# Tuning an antibody Fv against an Orc1-like AAA ATPase protein

The target is an Orc1-like AAA ATPase domain-containing protein from Actinomycetes, possibly one domain of it: MGKSRLVQEFCDRSGVPYVVFQATRGRNAVAERADFAAALAQSPLSGADLVAGLQAADWNQALRSLAVAVPDDAPSTAVIDEVPWLVEQDGEFEGALQTVWDRHLSAKPVLLLLVGSDMSVMEALGPMAVRSSAGPRR

The starting antibody Fv: VH: QVQLQQSGAELMKPGASVKISCKSTGYTYSGDAMEWIKQRPGHGLEWIGEIDTRNGDTNYNEKFKGKATFTADTSSNTAYMQLSSLTFEDSAVYYCARGVEIWDSWILVYWGQGTSVTVSS VL: DIVMTQSPSSLSASLGGRVTITCKASQDVGNYIGWYQHRPGKGPRLLIHYATNRMPGIPSRFSGGGSGRDYSFNISNLEPEDIATYYCLQSSSGFTFGGGTKLEIK

This is the structural model for those sequences.
């Protein structure tokens, strides 16, 4: 897809660490999450090693691993390519992404690119914020 | 890398108060809570409590309520623990630690070097 | 509150040998167990998180295992630098350390 080339060029020119995950048509959700975890572990994101080897039971956990990998105080980019295939494979993907964005990612200096038939951009700028799921006892 | 630098050793008399600082530098982890841990000589590690360094919310181990008080200064990235009404039982090394949330739990990844508090008459 | 029972409280072992340390939780902690090394004069060091996942730079001779309430930590091929006290920490609900295991190498 022409968008994948443009996204790769943008990431290369940005000068910030980035991760790219590309979904595979027809792949089951467990295998897709394993591929996502591998992309995180191989990425230059500062927290990637903290989540290496973890096996997520659902997309909420997988995307929270991305949130761990993303640094709190330096810019980074995450790309999820072929999002429509993920939505086809797991009907909970969109809800999980919205939840993890709202509770874990939106307070970090991260640019999230969602690519499919169109490209969507979610960007959070600023200092580290309180995690939305954290309570006094966490 | 996140680094936690604690204030230096303190020699105190019974009944006094002491304030220990913990300054964060470097890349920050995803959490904003600072944890405080006590280690008495010959004893293990004991969680004292935590402070949310962005809004000041605290959570104390019941054992330490009235003994420890946490504050934070977000402008300097510094958290504080004050120990009041010191007794010989408060002689210990005190650590600050910061965690990373992995799914539903905090993992204490970054630790300060420790602050020795000695209470003697 | 979750109680962590760590065994043994102390160990003595030979260089090149192997030791096993266990922690039992009073309830299921869902693999939210970390293992820490504490050398005299230094802050604790996280070795293993989520029961089995080694931190970056930690040699493979350190390993963790278990599930539910029962967890283990192993050091193989013991080296002099391994002289330390080791702790488990549950973080499923609040924080509770095990009582610690002091390791000596003879």
């Amino acid at each position: 897809m022409g968008k994948s080339r443009l996204v790769q060029e943008f990431c290369d020119r940005s000068g910030v660490p980035y991760v790219v995950f590309q979904a595979t048509r027809g792949r089951n959700a467990v295998a897709e999450r394993a591929d996502f975890a591998a992309a995180l572990a191989q990425s230059p994101l500062s927290g990637a090693d903290l989540v290496a080897g973890l096996q997520a039971a659902d997309w909420n956990q997988a995307l929270r691993s991305l949130a761990v990998a993303v640094p709190d105080d330096a810019p980074s980019t995450a790309v999820i390519d072929e999002v429509p295939w993920l939505v086809e494979q797991d009907g909970e993907f969109e809800g999980a992404l919205q939840t993890v964005w709202d509770r874990h990612l939106s307070a970090k200096p991260v640019l999230l690119l969602l690519v499919g038939s169109d490209m969507s951009v979610m960007e959070a700028l600023g200092p580290m914020a309180v995690r939305s799921s954290a309570g006094p006892r966490r | 890398q996140v680094q936690l630098q604690q204030s230096g050793a303190e020699l105190m008399k019974p009944g006094a108060s002491v304030k220990i600082s913990c300054k964060s530098t470097g890349y920050t982890y995803s959490g904003d809570a600072m944890e405080w841990i006590k280690q008495r000589p010959g004893h293990g590690l004991e969680w004292i409590g935590e402070i949310d360094t962005r809004n000041g919310d605290t959570n104390y181990n019941e054992k330490f309520k009235g003994k420890a008080t946490f504050t934070a200064d977000t402008s300097s990235n510094t958290a504080y623990m004050q120990l009041s009404s010191l007794t010989f039982e408060d002689s210990a090394v005190y650590y600050c630690a910061r965690g990373v949330e992995i799914w539903d739990s905090w993992i204490l990844v970054y630790w300060g070097q420790g602050t020795s508090v000695t209470v003697s008459s | 509150d979750i109680v962590m029972t760590q065994s043994p409280s102390s160990l003595s072992a030979s260089l090149g040998g192997r030791v096993t340390i266990t922690c039992k939780a009073s309830q299921d902690v869902g693999n939210y167990i970390g293992w820490y090394q504490h050398r005299p004069g230094k802050g604790p060091r996280l070795l293993i998180h989520y029961a089995t996942n080694r931190m970056p730079g930690i040699p493979s001779r350190f390993s963790g295992g278990g599930s539910g309430r029962d967890y283990s930590f192993n050091i193989s091929n013991l080296e002099p630098e391994d002289i330390a006290t080791y702790y488990c920490l549950q973080s499923s609900s609040g924080f509770t350390f095990g009582g610690g295991t002091k390791l000596e190498i003879k």

The site centers on target L50, L54 and V68, hydrophobic residues accompanied by the charged D49 and R64 and a loop bearing D72 and D73. Heavy-chain V100, I102 and W103, in CDR-H3, cover the hydrophobic residues, while heavy-chain D104 forms a salt bridge with target R64. CDR-H1 meets the acidic loop, and CDR-L2 lies along target residues D49 to L54.

Every structure and outcome here is computed by a prediction model, and no binding has been measured. Numbering is sequential along each chain. Each trial modifies the incumbent, the best design so far, and is compared with it.

## 1. Heavy-chain T28M, S30N and G31T

Heavy-chain T28M, S30N and G31T, in CDR-H1, leave predicted binding unchanged. The asparagine keeps the serine's backbone hydrogen bond to target D72 and adds a bond to target K108, while the other positions remain peripheral. As the pose shifts, heavy-chain Y29 gains contacts and light-chain H49 and Y50 lose some, so the effects may cancel. The starting design remains the incumbent.

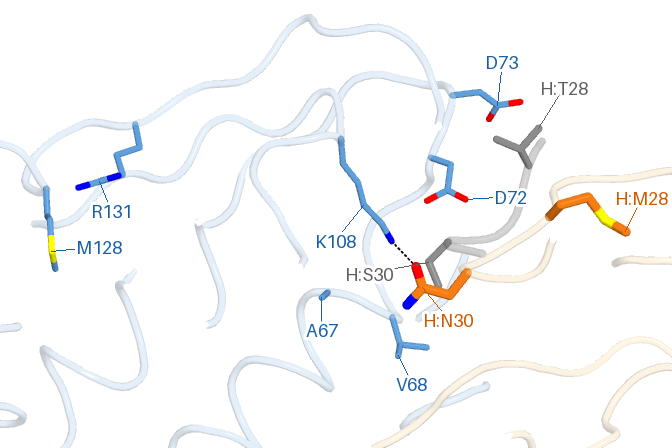
Heavy-chain S30N and T28M, with old side chains gray and new ones orange, appear with target D72, D73 and K108 in blue. The close-ups each come from a single predicted structure, whose polar contacts are dashed; the discussion ignores those that don't recur across predictions.

## 2. Heavy-chain N59W and light-chain G94Y

With heavy-chain N59W in CDR-H2 and light-chain G94Y in CDR-L3, the design ranks about the same. Both positions only graze target R137 before and after, and the tyrosine also brushes target R138. Aromatic rings probably offer little unless they become buried, and neither is kept.

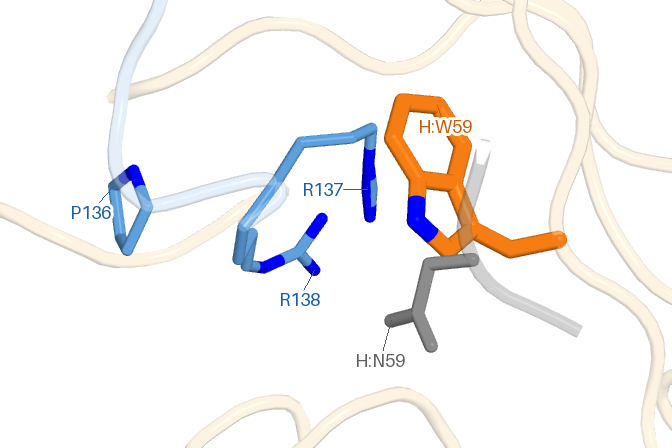
Heavy-chain N59W is shown with target P136, R137 and R138.

## 3. Heavy-chain Y29D and light-chain G94S

Pairing heavy-chain Y29D with light-chain G94S is computed to be neutral, so the incumbent stays. The aspartate, like the tyrosine, merely skirts target D72, perhaps too loosely for like charges to matter. The serine loses a marginal contact with target R137, and a shifted pose brings heavy-chain I102 against target L50.

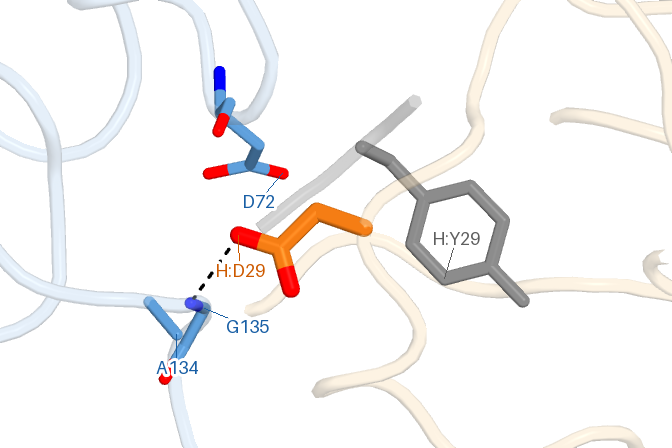
Heavy-chain Y29D appears with target D72, A134 and G135, the old binder overlaid on the new pose.

## 4. Heavy-chain G31D and E35S, light-chain Y50M

Heavy-chain G31D and E35S with light-chain Y50M come out level in the prediction and are set aside. Neither CDR-H1 position holds a lasting target contact in either form. In CDR-L2, methionine rests on target L54 as tyrosine does, suggesting that another nonpolar surface can serve there.

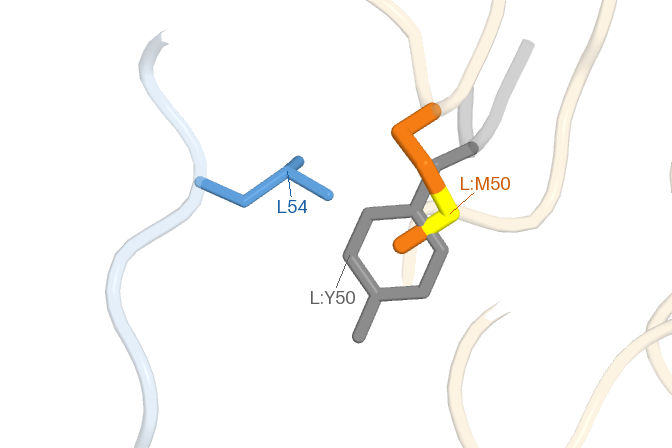
Light-chain Y50M is drawn with target L54.

## 5. Heavy-chain I102A and D104E

Heavy-chain I102A and D104E, both in CDR-H3, rank far lower. In the incumbent, the isoleucine lies against target V68 and the aspartate pairs with target R64. The variant cannot be placed reliably, so its contacts are unknown. Alanine removes hydrophobic bulk, and glutamate holds the same charge farther out; either could be responsible.

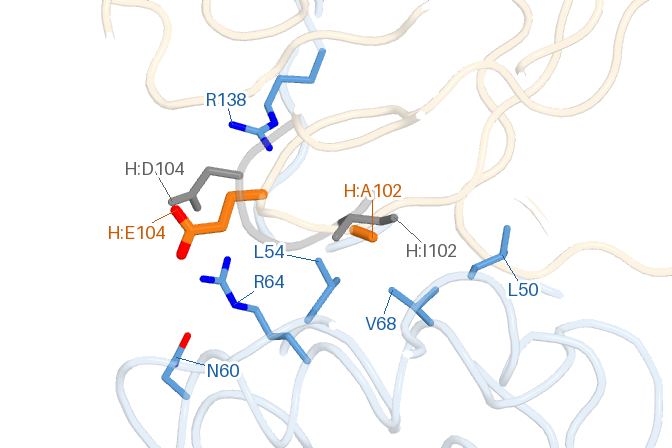
Heavy-chain D104E and I102A are overlaid on the earlier pose, with target L50, R64 and V68.

## 6. Heavy-chain E50Y and W106Y

Predicted binding is unchanged by heavy-chain E50Y in CDR-H2 and W106Y in CDR-H3. The original side chains make only glancing contacts, whereas both tyrosines settle against target R138 in a shifted pose. Rings often suit arginine's flat charged group, but this extra packing brings no evident benefit and is not carried forward.

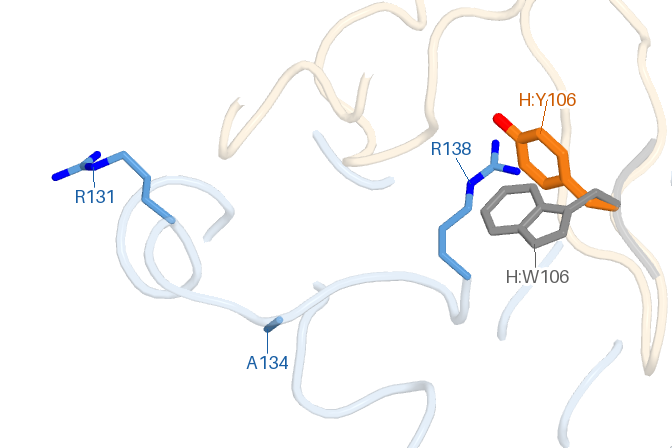
Heavy-chain W106Y is shown with target R131, A134 and R138.

## 7. Heavy-chain V100S and S105D

Heavy-chain V100S with S105D is computed to be strongly unfavorable. The original valine nestles against target L50 and V68, while heavy-chain S105 has no stable partner. No trustworthy pose emerges for the variant. A small polar serine plausibly suits that hydrophobic patch poorly, although the added charge in CDR-H3 may also contribute.

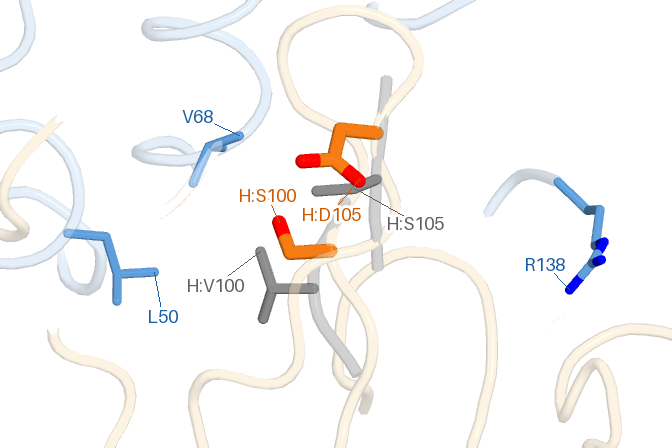
Heavy-chain V100S and S105D appear with target L50, V68 and R138.

## 8. Heavy-chain R54K and E101Q, light-chain N53T

Heavy-chain R54K and E101Q with light-chain N53T rank alongside the incumbent, which stays. The light-chain asparagine hydrogen-bonds to the backbone of target L50 and A52; threonine instead leans on target L54, possibly an even trade. Heavy-chain position 54 remains out of steady contact, and position 101 still just grazes target V68.

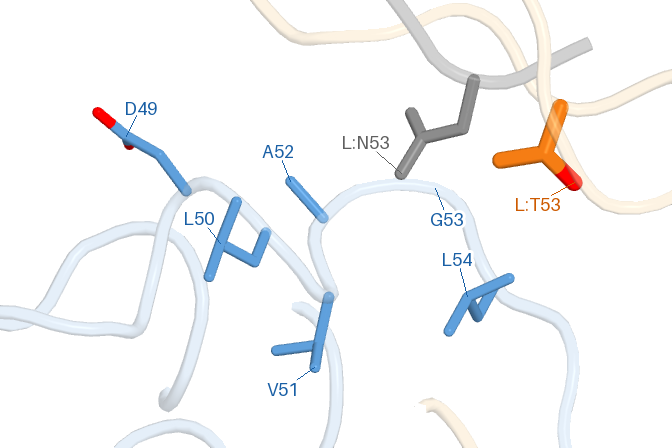
Light-chain N53T is drawn with target L50, A52 and L54.

## 9. Heavy-chain D52H, E101T and S105N

Heavy-chain D52H, E101T and S105N leave predicted affinity about the same and are not retained. These CDR-H2 and CDR-H3 positions touch the target lightly at most. The pose moves, engaging heavy-chain T28 and Y29 while light-chain H49 and Y50 lose contacts, an exchange resembling that in trial 1.

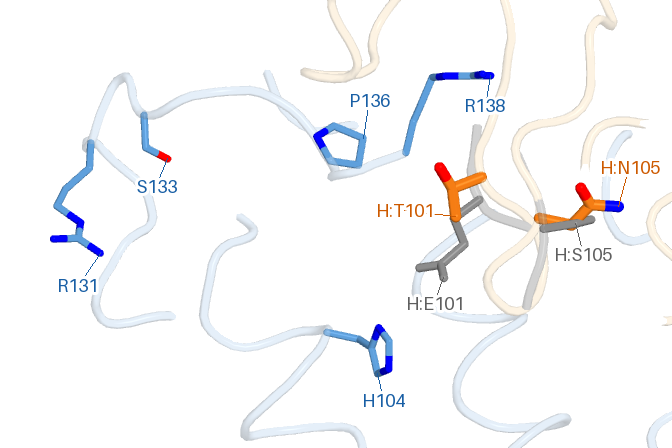
Heavy-chain E101T and S105N appear with target H104, R131 and R138.

## 10. Heavy-chain D104F and light-chain M55W

Heavy-chain D104F with light-chain M55W comes out far behind in the prediction. Phenylalanine cannot reproduce the aspartate's salt bridge to target R64, and tryptophan may be too bulky where the CDR-L2 methionine meets target L50. Without a dependable pose for the variant, both explanations remain conjecture.

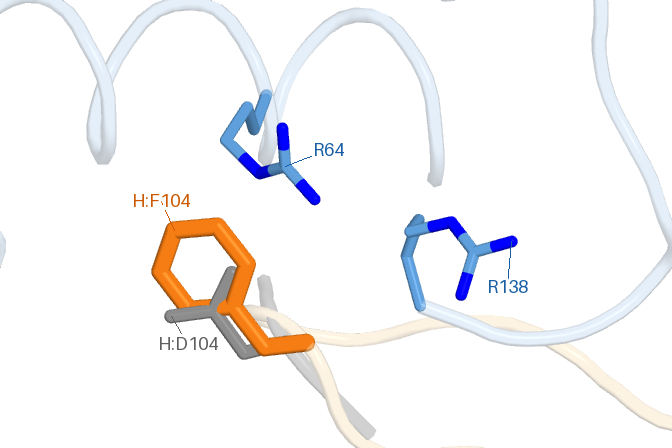
Heavy-chain D104F is shown with target R64 and R138.

## 11. Light-chain N53T, M55R and F95Y

Light-chain N53T, M55R and F95Y greatly improve predicted binding, and this design becomes the incumbent. Arginine trades methionine's contact with target L50 for a salt bridge to target D49 and a hydrogen bond to its backbone. Threonine gives up the asparagine's hydrogen bonds to lie against target G53 and L54. In CDR-L3, tyrosine reaches target P136, where phenylalanine has no steady contact.

The pose also shifts: heavy-chain Y27 meets target S46 and P71, and heavy-chain Y29 bonds to the backbone of target S46, while light-chain H49 and Y50 lose contacts. Since N53T belongs to a neutral set in trial 8, the new charge pair is an appealing explanation, but no variant isolates it.

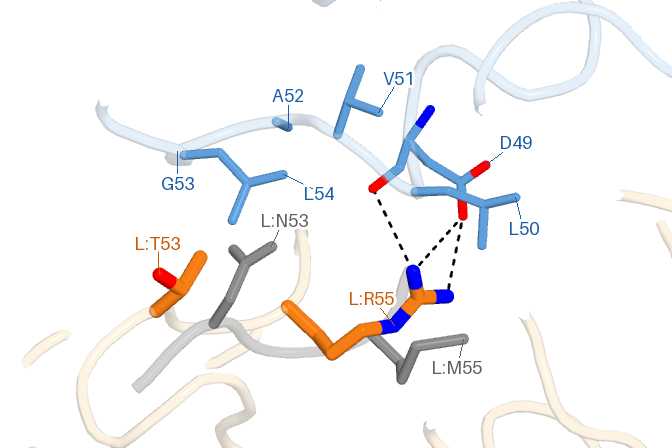
Light-chain N53T and M55R appear with target D49, L50, G53 and L54.

## 12. Light-chain I33F and S92R

Adding light-chain I33F and S92R gives higher predicted affinity, and both join the incumbent. The CDR-L3 serine only brushes target P136, whereas the arginine forms a backbone-to-backbone hydrogen bond with target R137, hinting that loop placement matters more than charge. Elsewhere, heavy-chain E50 meets target R138 and light-chain Y50 regains target L54. The CDR-L1 position stays off the target but could act indirectly.

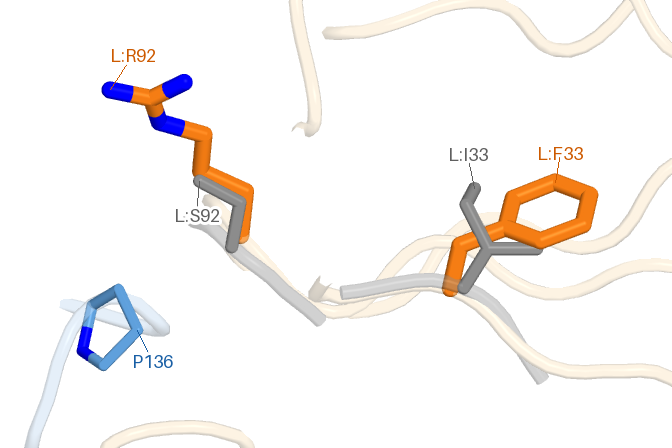
Light-chain S92R and I33F are drawn with target P136.

## 13. Heavy-chain Y29F and R54P

Heavy-chain Y29F with R54P reduces predicted binding, so the incumbent stands. By now the tyrosine hydrogen-bonds with target S46 and G47 and fits against target L50, V70 and P71; phenylalanine keeps none of this. Proline loses a faint contact with target M128 and may distort CDR-H2, where heavy-chain E50 loses its salt bridge to target R138.

The missing hydroxyl is a plausible cause. Its loss is tolerated in trial 3, but there the tyrosine is hardly engaged, so a residue's value appears to depend on the pose.

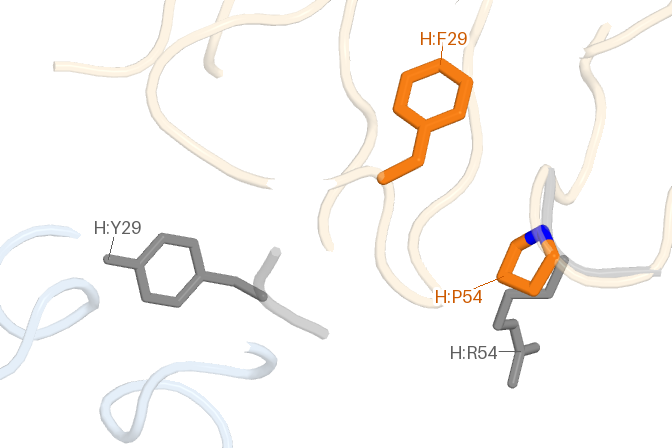
Heavy-chain Y29F and R54P are shown with the old binder overlaid on the new pose and no target residue near enough to draw.

## 14. Heavy-chain Y27F and G31S

Heavy-chain Y27F and G31S rank lower and are dropped. The tyrosine sits against target S46, P71 and A74, but phenylalanine only skims target D73. Heavy-chain position 31 loses a slight contact with target R131, and light-chain R55 loses its bond to the backbone of target D49. This tyrosine makes no modelled hydrogen bond to the target, so the contacts do not explain why its hydroxyl would matter; replacing the flexible glycine might also reshape CDR-H1.

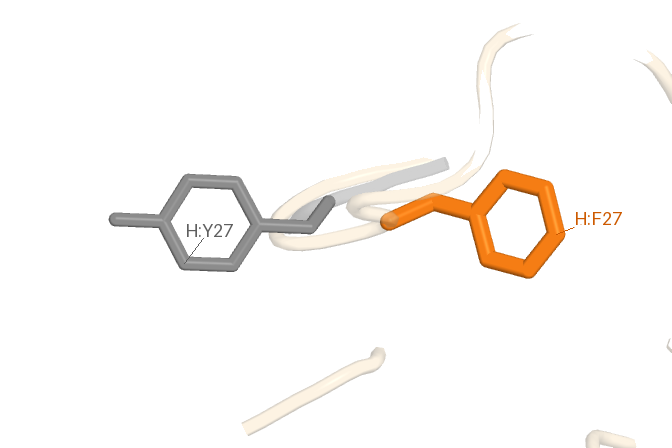
Heavy-chain Y27F appears with the old binder superposed on the new pose and no target residue within drawing range.

## 15. Heavy-chain V100I and I107V

Heavy-chain V100I and I107V come out ahead in the prediction, and both are kept. At position 100, isoleucine presses on target L50 as valine does, while position 107 of the heavy chain stays clear of the target. Heavy-chain Y27 gains target D73, but heavy-chain Y29 loses its bond to target G47 and heavy-chain E50 parts from target R138. The larger hydrophobe may fill space better, consistent with trial 7, though the contacts alone do not explain the gain or separate the substitutions.

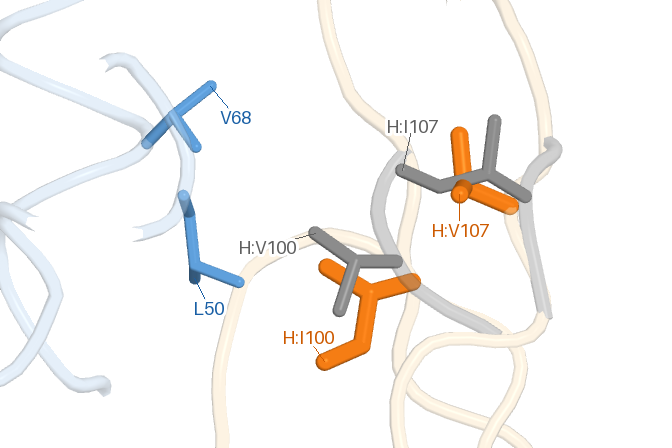
Heavy-chain V100I and I107V are shown with target L50 and V68.

## The final design and what the target favors

The best design carries light-chain I33F, N53T, M55R, S92R and F95Y with heavy-chain V100I and I107V. It ranks far higher than the start, and its interface is predicted with confidence.

Its sequence: VH: QVQLQQSGAELMKPGASVKISCKSTGYTYSGDAMEWIKQRPGHGLEWIGEIDTRNGDTNYNEKFKGKATFTADTSSNTAYMQLSSLTFEDSAVYYCARGIEIWDSWVLVYWGQGTSVTVSS VL: DIVMTQSPSSLSASLGGRVTITCKASQDVGNYFGWYQHRPGKGPRLLIHYATTRRPGIPSRFSGGGSGRDYSFNISNLEPEDIATYYCLQSRSGYTFGGGTKLEIK

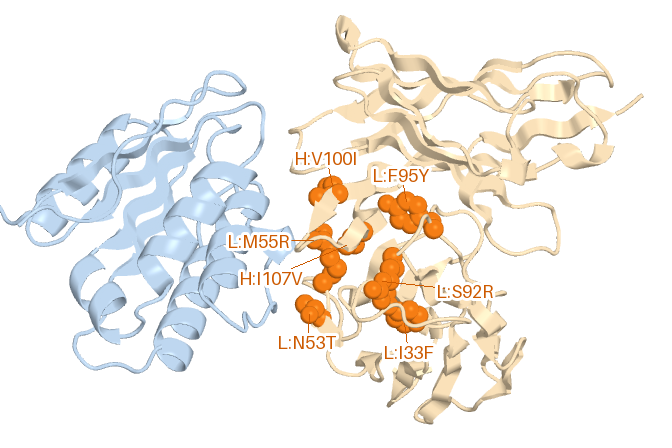
The final complex shows the target in pale blue and the binder in pale orange, with substituted side chains as orange spheres.

The predictions favor a hydrophobic CDR-H3: branched aliphatic side chains at heavy-chain 100 and 102 over target L50 and V68, and heavy-chain W103, never varied here, covering target L54 and bonding to target Q61 and S65. Around this core they favor complementary charges, with heavy-chain D104 facing target R64 and light-chain R55 facing target D49. Light-chain Y50 and T53 add packing on target L54, and in the final pose tyrosines appear preferred at heavy-chain 27 and 29, against target S46 and P71.

Because substitutions come in groups, these preferences are inferences. The predictions argue against shrinking the core hydrophobes or making them polar, replacing heavy-chain D104, putting tryptophan at light-chain 55, or stripping hydroxyls from the engaged CDR-H1 tyrosines. Simply adding aromatic rings near target R137 and R138 is expected to achieve little.